Side-chain changes in a minibinder against a Nocardia ADF-H domain protein

The target is an ADF-H domain-containing protein from Nocardia, possibly a single domain of it. Its site combines a largely hydrophobic helix face with neighboring strands, loops and part of another helix.

Target sequence: MHLSLDSAHGELDDFLADRVPNRYVRLRLRDEHTISPMDDGVAASFDDLLDDLPEAEACWVLVHFGYADSDGDRIIEPVILSWAPPAMRGSAGAQLVLGARDIALRLTEPVPQILLTRRMSHQDVAQFLRSRH

The starting design, a 65-residue minibinder: MIEALKEIYREWKAVEGEQSDEARQMVRTALQRVKNAKTEAEQTENAGDAIFVIGIHLVEWRMSN

The two are predicted to dock like this:
């Protein structure tokens, strides 16, 4: 089962073209079959972006994540964040996982995926990304 | 839902040996719940749960508290 991204192609293309730190696109399930944009922009900080995650609604956030690698070199890396609020079960959970894969396939380059079941700080995400590299 | 579970399960099998004992047990438990489902609705819900559990361990992920 694949979720449709027909209503989000422009936002995804614009996202990949604008590679500045904290540039983001938020996506949600519009219905059982469709992923659509919620909003996009440039957040003041990564932590502010995550503070706005809906408490009761699953969503995806694509963001150009800026951090220093283990050598101190500056990296800006696109990341797919999947937000799983605590009450999520069954078909909603599956749609979150499968939708992240459909989004990743639509992107024209490999993009790391991170599943969030709680808010994480910028440092937490940076440390995680350093550890997998 | 069952077909999607089969697809992600093939990916799981390819990396199962590299996963922790805890991750393998969580996946086994979720799959057993699919097998034990009494109704089609329960089977669909449990398959969704199994997809979520597998997905946690296939993508980069951070477990909350």
């Amino acid at each position: 089962m694949h979720l449709s991204l027909d209503s989000a192609h422009g936002e995804l293309d614009d996202f990949l073209a604008d590679r500045v730190p904290n540039r983001y696109v938020r996506l949600r399930l519009r219905d059982e079959h469709t992923i659509s944009p919620m909003d996009d922009g440039v957040a003041a900080s990564f932590d502010d972006l995550l503070d706005d995650l809906p408490e009761a609604e699953a969503c995806w956030v694509l963001v150009h994540f800026g951090y220093a690698d283990s050598d101190g070199d500056r990296i800006i890396e696109p990341v797919i964040l999947s937000w799983a609020p605590p009450a999520m079960r069954g078909s909603a959970g599956a749609q979150l996982v499968l939708g992240a894969r459909d989004i990743a396939l639509r992107l024209t380059e490999p993009v790391p995926q991170i599943l969030l079941t709680r808010r994480m700080s910028h440092q937490d995400v940076a440390q995680f990304l350093r550890s997998r590299h | 839902m069952i077909e999607a579970l089969k697809e992600i399960y093939r990916e799981w099998k390819a990396v199962e040996g590299e996963q922790s004992d805890e991750a393998r047990q969580m996946v086994r438990t979720a799959l057993q719940r699919v097998k034990n489902a009494k109704t089609e609705a329960e089977q669909t819900e449990n398959a969704g749960d199994a997809i979520f559990v597998i997905g946690i361990h296939l993508v980069e992920w951070r477990m909350s508290n």

All structures and outcomes here are computed, and none has been confirmed by experiment. Changes are always in the binder, residues numbered above 65 belong to the target, and each Met1 is identified by its chain.

At the start, binder helix 3 lays Ile51 against Ala94, Val97 and Leu98, and sets Phe52 among Ala84, Met88, Gly93 and Leu115. Glu45 and Asp49 meet the target loop around Gly90, Ile56 touches Leu115, and Glu60 reaches Phe128 and Arg132. From helix 1, Glu11 pairs with Arg101. Each variant is built on, and compared with, the best design so far, called the parent sequence.

The first variant is I51Y/S64N. Ile51 rests on Ala94, Val97 and Leu98, while Ser64 has no lasting contact. The variant ranks far lower, and the model cannot place it reliably on the target. A bulky tyrosine may not fit against this helix face, although its effect is not separated from that of S64N.

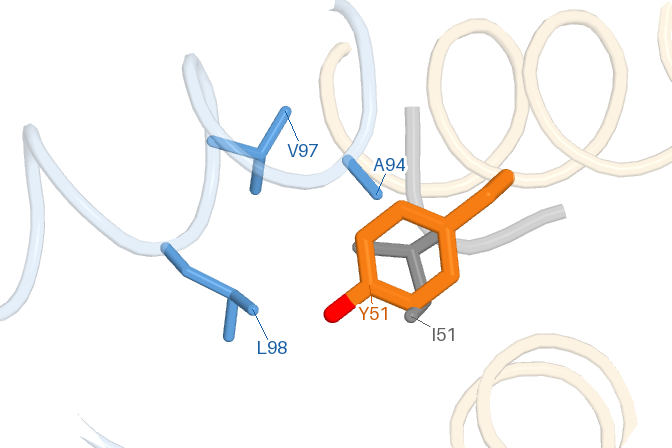
I51Y beside target Ala94, Val97 and Leu98, with the old side chain gray, the new one orange and target residues blue. Dashes in these pictures mark polar contacts in a single prediction; only those that persist from model to model count as bonds in the text.

V59Q/R62F replaces two residues that only graze a target strand, Val59 at Gln113 and Leu115, and Arg62 at Leu115. The pair is computed to be favorable and enters the parent sequence. Gln59 lies against Ile114 and Leu115 and hydrogen bonds to the Leu115 backbone, whereas Phe62 finds no stable partner. An amide suits exposed strand backbone, which plausibly explains the gain.

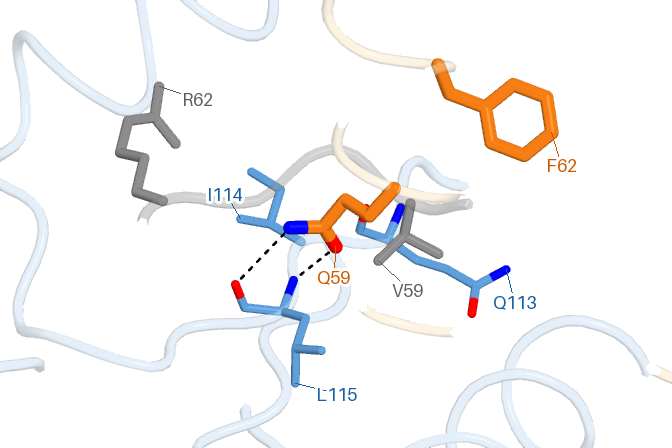
V59Q/R62F near target Gln113, Ile114 and Leu115, with the old binder laid onto the new pose.

In G55S/F62E, the outgoing glycine brushes Val97 and the phenylalanine is unengaged. This variant scores above the parent sequence and replaces it. Ser55 sits against Val97, and Glu62 just reaches Phe128. Elsewhere, Glu45 gains a hydrogen bond to Ser91, Ala4 meets Leu98 and Ile56 meets Thr117, while packing is lost between Ile8 and Arg101, Ile51 and Leu98, and Phe52 and Val97. The benefit may come from this wider resettling.

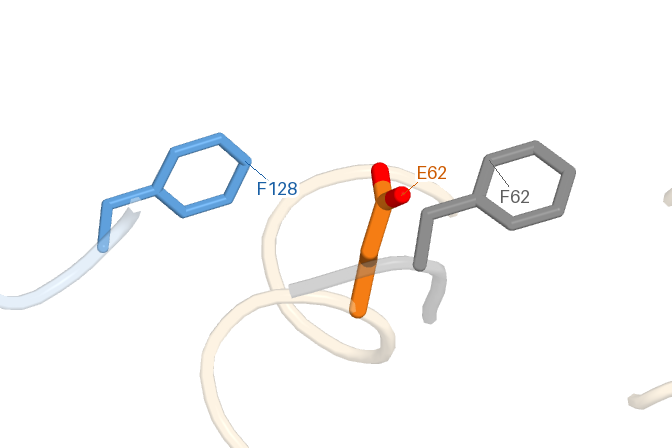
F62E beside target Phe128.

D49H/F52Y alters Asp49, which forms a salt bridge with Arg89 and a hydrogen bond to the Gly90 backbone, and Phe52, which sits among Ala84, Met88, Gly93 and Leu115. By the model, the result is less likely to bind. His49 only skims the loop, while Tyr52 keeps the same neighbors. Either the lost polar contacts or a hydroxyl in a mostly nonpolar pocket could be responsible.

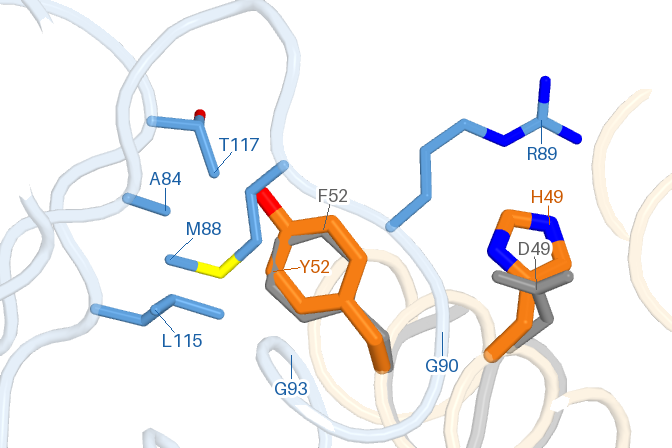
D49H/F52Y among target Ala84, Met88, Arg89, Gly90, Gly93, Leu115 and Thr117.

D49L/S55A changes the same aspartate at Arg89 and Gly90, along with the serine on Val97. It is expected to reduce affinity greatly. Leu49 leans on Gly90, as Glu45 now does, and Ala55 still touches Val97. A leucine side chain cannot hydrogen bond, so the loop probably misses a polar partner, though the alanine may share the blame.

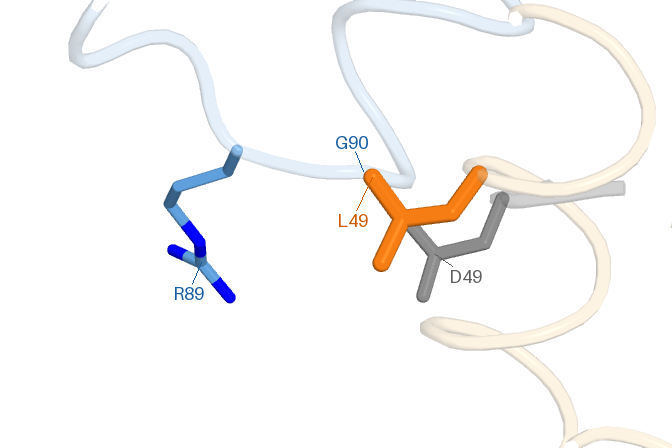
D49L beside target Arg89 and Gly90.

S55A/Q59V involves Ser55, on Val97, and Gln59, which lies along Ile114 and bonds to the Leu115 backbone. The variant scores far below the parent sequence. Ala55 keeps Val97, but Val59 packs only against Leu115, without the hydrogen bond, and Ile56 leaves Thr117. This is consistent with glutamine holding that stretch of the binder to the strand.

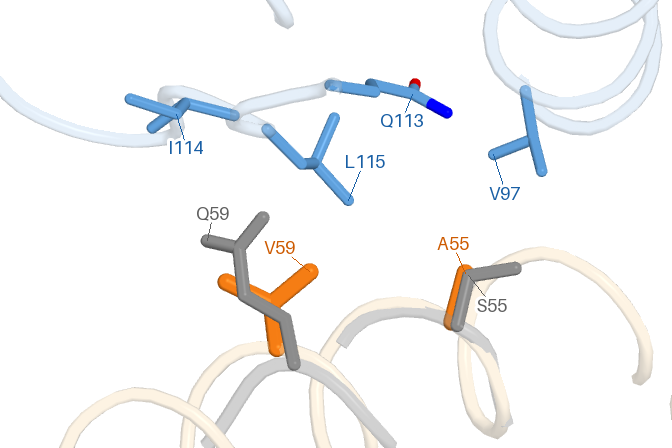
S55A/Q59V near target Val97, Gln113, Ile114 and Leu115.

E11D/E62D shortens two acidic side chains: Glu11, paired with Arg101, and Glu62, in faint contact with Phe128. The combination is computed to be unfavorable. Asp62 forms a salt bridge with Arg132, but Asp11 no longer engages the target and Ile51 comes off Val97. Keeping the charge is apparently not enough when a side chain must also span a distance.

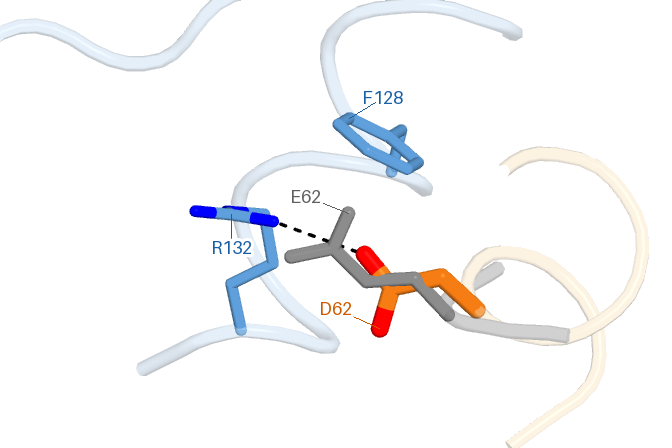
E62D beside target Phe128 and Arg132.

I56H is a single change at the isoleucine resting on Thr117. It ranks far lower. His56 makes only glancing contact with Leu115 and Thr117. Because nothing else is changed, the loss belongs to this position, where a flat, polar ring seems a poor substitute for a branched aliphatic side chain.

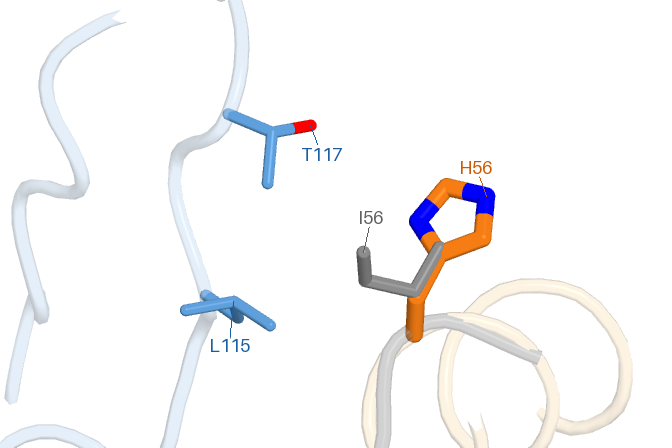
I56H beside target Leu115 and Thr117.

G48A adds a methyl group where Gly48 lightly touches Gly90, Ser91 and Ala94. The model finds this variant much less likely to bind. Ala48 presses on Ser91, while Glu45 loses its hydrogen bonds to that serine and binder Met1 loses its packing there. Glycine probably lets the two chains approach so closely that even a methyl acts as a wedge.

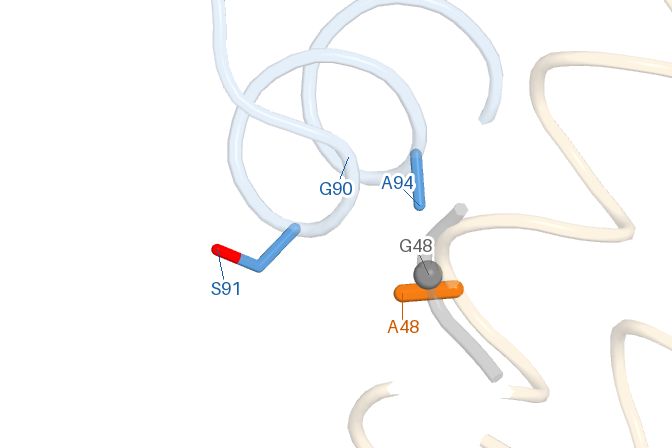
G48A beside target Gly90, Ser91 and Ala94.

I56A/Q59Y swaps the isoleucine on Thr117 and the glutamine on Ile114 and Leu115. A large reduction in affinity is expected. Ala56 scarcely reaches Leu115, and Tyr59 packs along the strand without bonding to its backbone. Val97 also trades contact with Ile51 for contact with Phe52. Lost bulk at position 56 and the missing amide at 59 could both contribute.

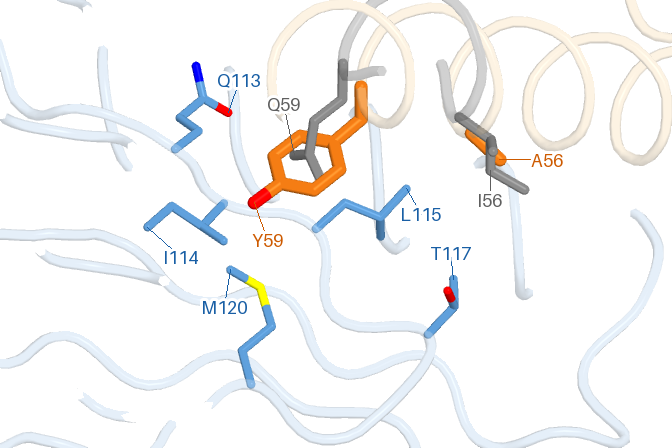
I56A/Q59Y near target Gln113, Ile114, Leu115, Thr117 and Met120.

G48A/D49M changes adjacent residues, the glycine close to Gly90, Ser91 and Ala94 and the aspartate bonded to Arg89 and Gly90. It is computed to be strongly unfavorable. Ala48 just brushes Ala94, and Met49 has no settled contact. Ser91 again loses Glu45 and binder Met1, as with G48A alone, so the alanine may be enough to explain the result.

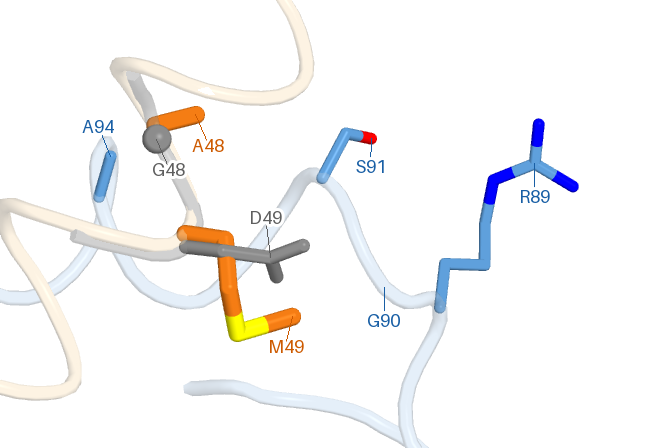
G48A/D49M near target Arg89, Gly90, Ser91 and Ala94.

A4D/W61L joins a change at Ala4, which touches Leu98 from helix 1, with one at Trp61, which has no regular target partner. The variant ranks higher, and both changes are carried forward. Asp4 keeps Leu98, packs against target Met1 and hydrogen bonds to its backbone, while Leu61 stays off the interface. The new hold on the target's amino terminus is the likelier cause, although it is not tested alone.

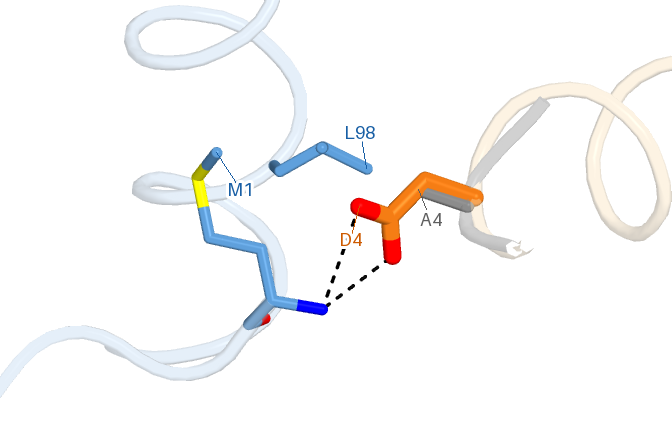
A4D beside target Met1 and Leu98.

D49Q replaces an aspartate that, in the current parent sequence, bonds to the Gly90 backbone but no longer shows the Arg89 salt bridge. The change is expected to enhance affinity and is kept. Gln49 preserves the hydrogen bond, while Glu45 gains packing against Gly90 and Phe52 against Arg89. Negative charge is thus dispensable here. The backbone bond, which histidine, leucine and methionine all lack, seems to matter more.

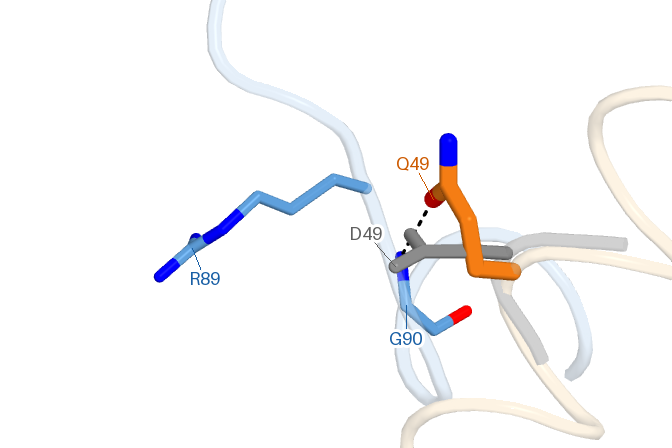
D49Q beside target Arg89 and Gly90.

In V53L/S55A, Val53 starts without a consistent target contact and Ser55 lies on Val97. The variant scores below the parent sequence. Leu53 is likewise unengaged and Ala55 retains Val97, so the changed residues' own contacts offer no explanation. An indirect shift is possible, since Gln49 exchanges its Gly90 hydrogen bond for simple packing and Phe52 leaves Arg89.

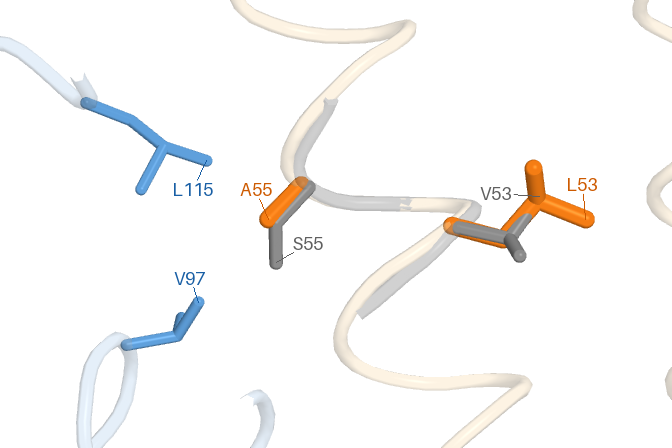
V53L/S55A near target Val97 and Leu115.

S55G returns the serine on Val97 to the original glycine. It ranks about level with the parent sequence, which keeps Ser55. Gly55 grazes Val97 and Leu115, Ile51 regains Leu98, and Phe52 loses Leu115. Serine appears to add little in this setting, which cautions against crediting it for the earlier G55S/F62E gain.

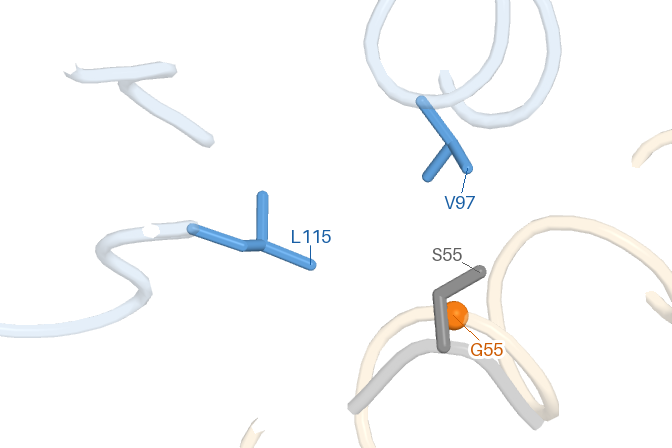
S55G beside target Val97 and Leu115.

I56Y/E62F puts aromatic rings in place of Ile56, on Thr117, and Glu62, which by now lies against Phe128 and forms a salt bridge with Arg132. Binding becomes far less likely, by the model. Tyr56 and Phe62 keep the packing partners, but the salt bridge disappears and Phe52 loses Arg89. The missing charge pair, a poor fit of tyrosine at position 56, or both may account for this.

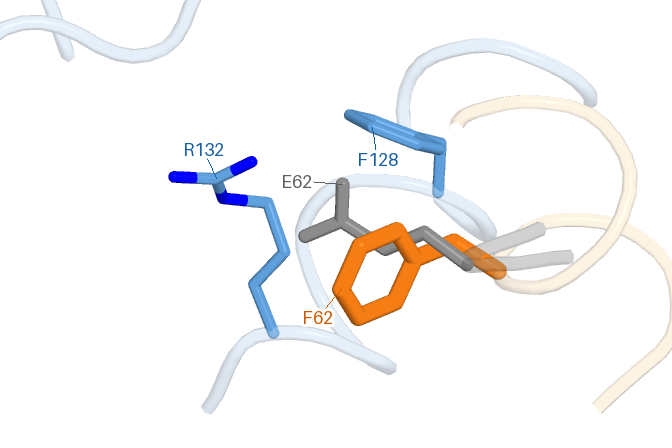
E62F beside target Phe128 and Arg132.

T44L/G48T enlarges Thr44, which skims Ser91, and Gly48, which lies close to Gly90, Ser91 and Ala94. The variant scores far below the parent sequence and yields no dependable bound structure. With no contacts to inspect, the best clue is G48A: threonine probably crowds a spot where alanine is already costly.

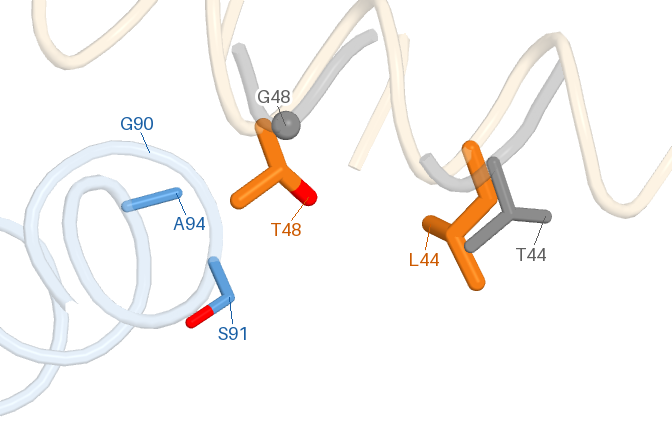
T44L/G48T near target Gly90, Ser91 and Ala94.

E45D/Q59L changes Glu45, which touches Gly90 and hydrogen bonds to the side chain and backbone of Ser91, and Gln59, which packs along the strand and bonds to Leu115. The pair is computed to be highly unfavorable, and the binder's placement becomes uncertain. Aspartate may be too short for Ser91, and leucine cannot supply the amide's hydrogen bond, but the two effects cannot be separated.

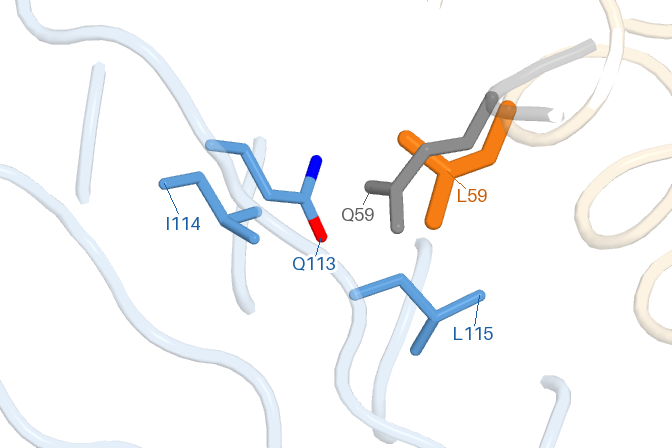
Q59L near target Gln113, Ile114 and Leu115.

The best design overall is the parent sequence established by D49Q. It carries A4D/D49Q/G55S/V59Q/W61L/R62E relative to the starting design, ranks far higher than that design, and has a confidently predicted interface.

Final sequence: MIEDLKEIYREWKAVEGEQSDEARQMVRTALQRVKNAKTEAEQTENAGQAIFVISIHLQELEMSN

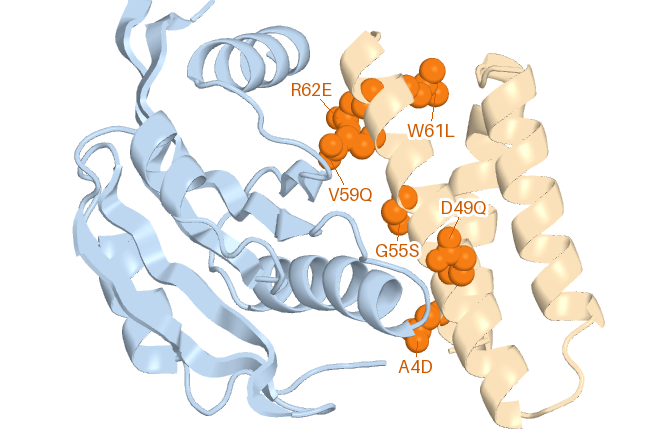
The whole final complex, with the target pale blue, the binder pale orange and side chains that differ from the start as orange spheres.

For this target, the predictions favor a helix with a hydrophobic center. Ile51 covers Ala94 and Val97, Phe52 sits among Ala84, Met88, Arg89, Gly93 and Leu115, Ile56 meets Thr117, and Met63 reaches Met120 and Phe128. Around that center, they favor polar side chains that bond to the target's backbone: Asp4 to target Met1, Glu45 to Ser91, Gln49 to Gly90 and Gln59 to Leu115. Glutamates at binder positions 11 and 62 complement Arg101 and Arg132. Position 48 does best as glycine, while position 55 accepts serine or glycine.

The clearest things to avoid, by the model, are a side chain at position 48 and histidine in place of Ile56. Paired changes argue, less directly, against tyrosine at 51, 52 or 56, alanine at 55 or 56, shorter acids at 11 or 45, and side chains at 49 or 59 that give up the backbone hydrogen bond.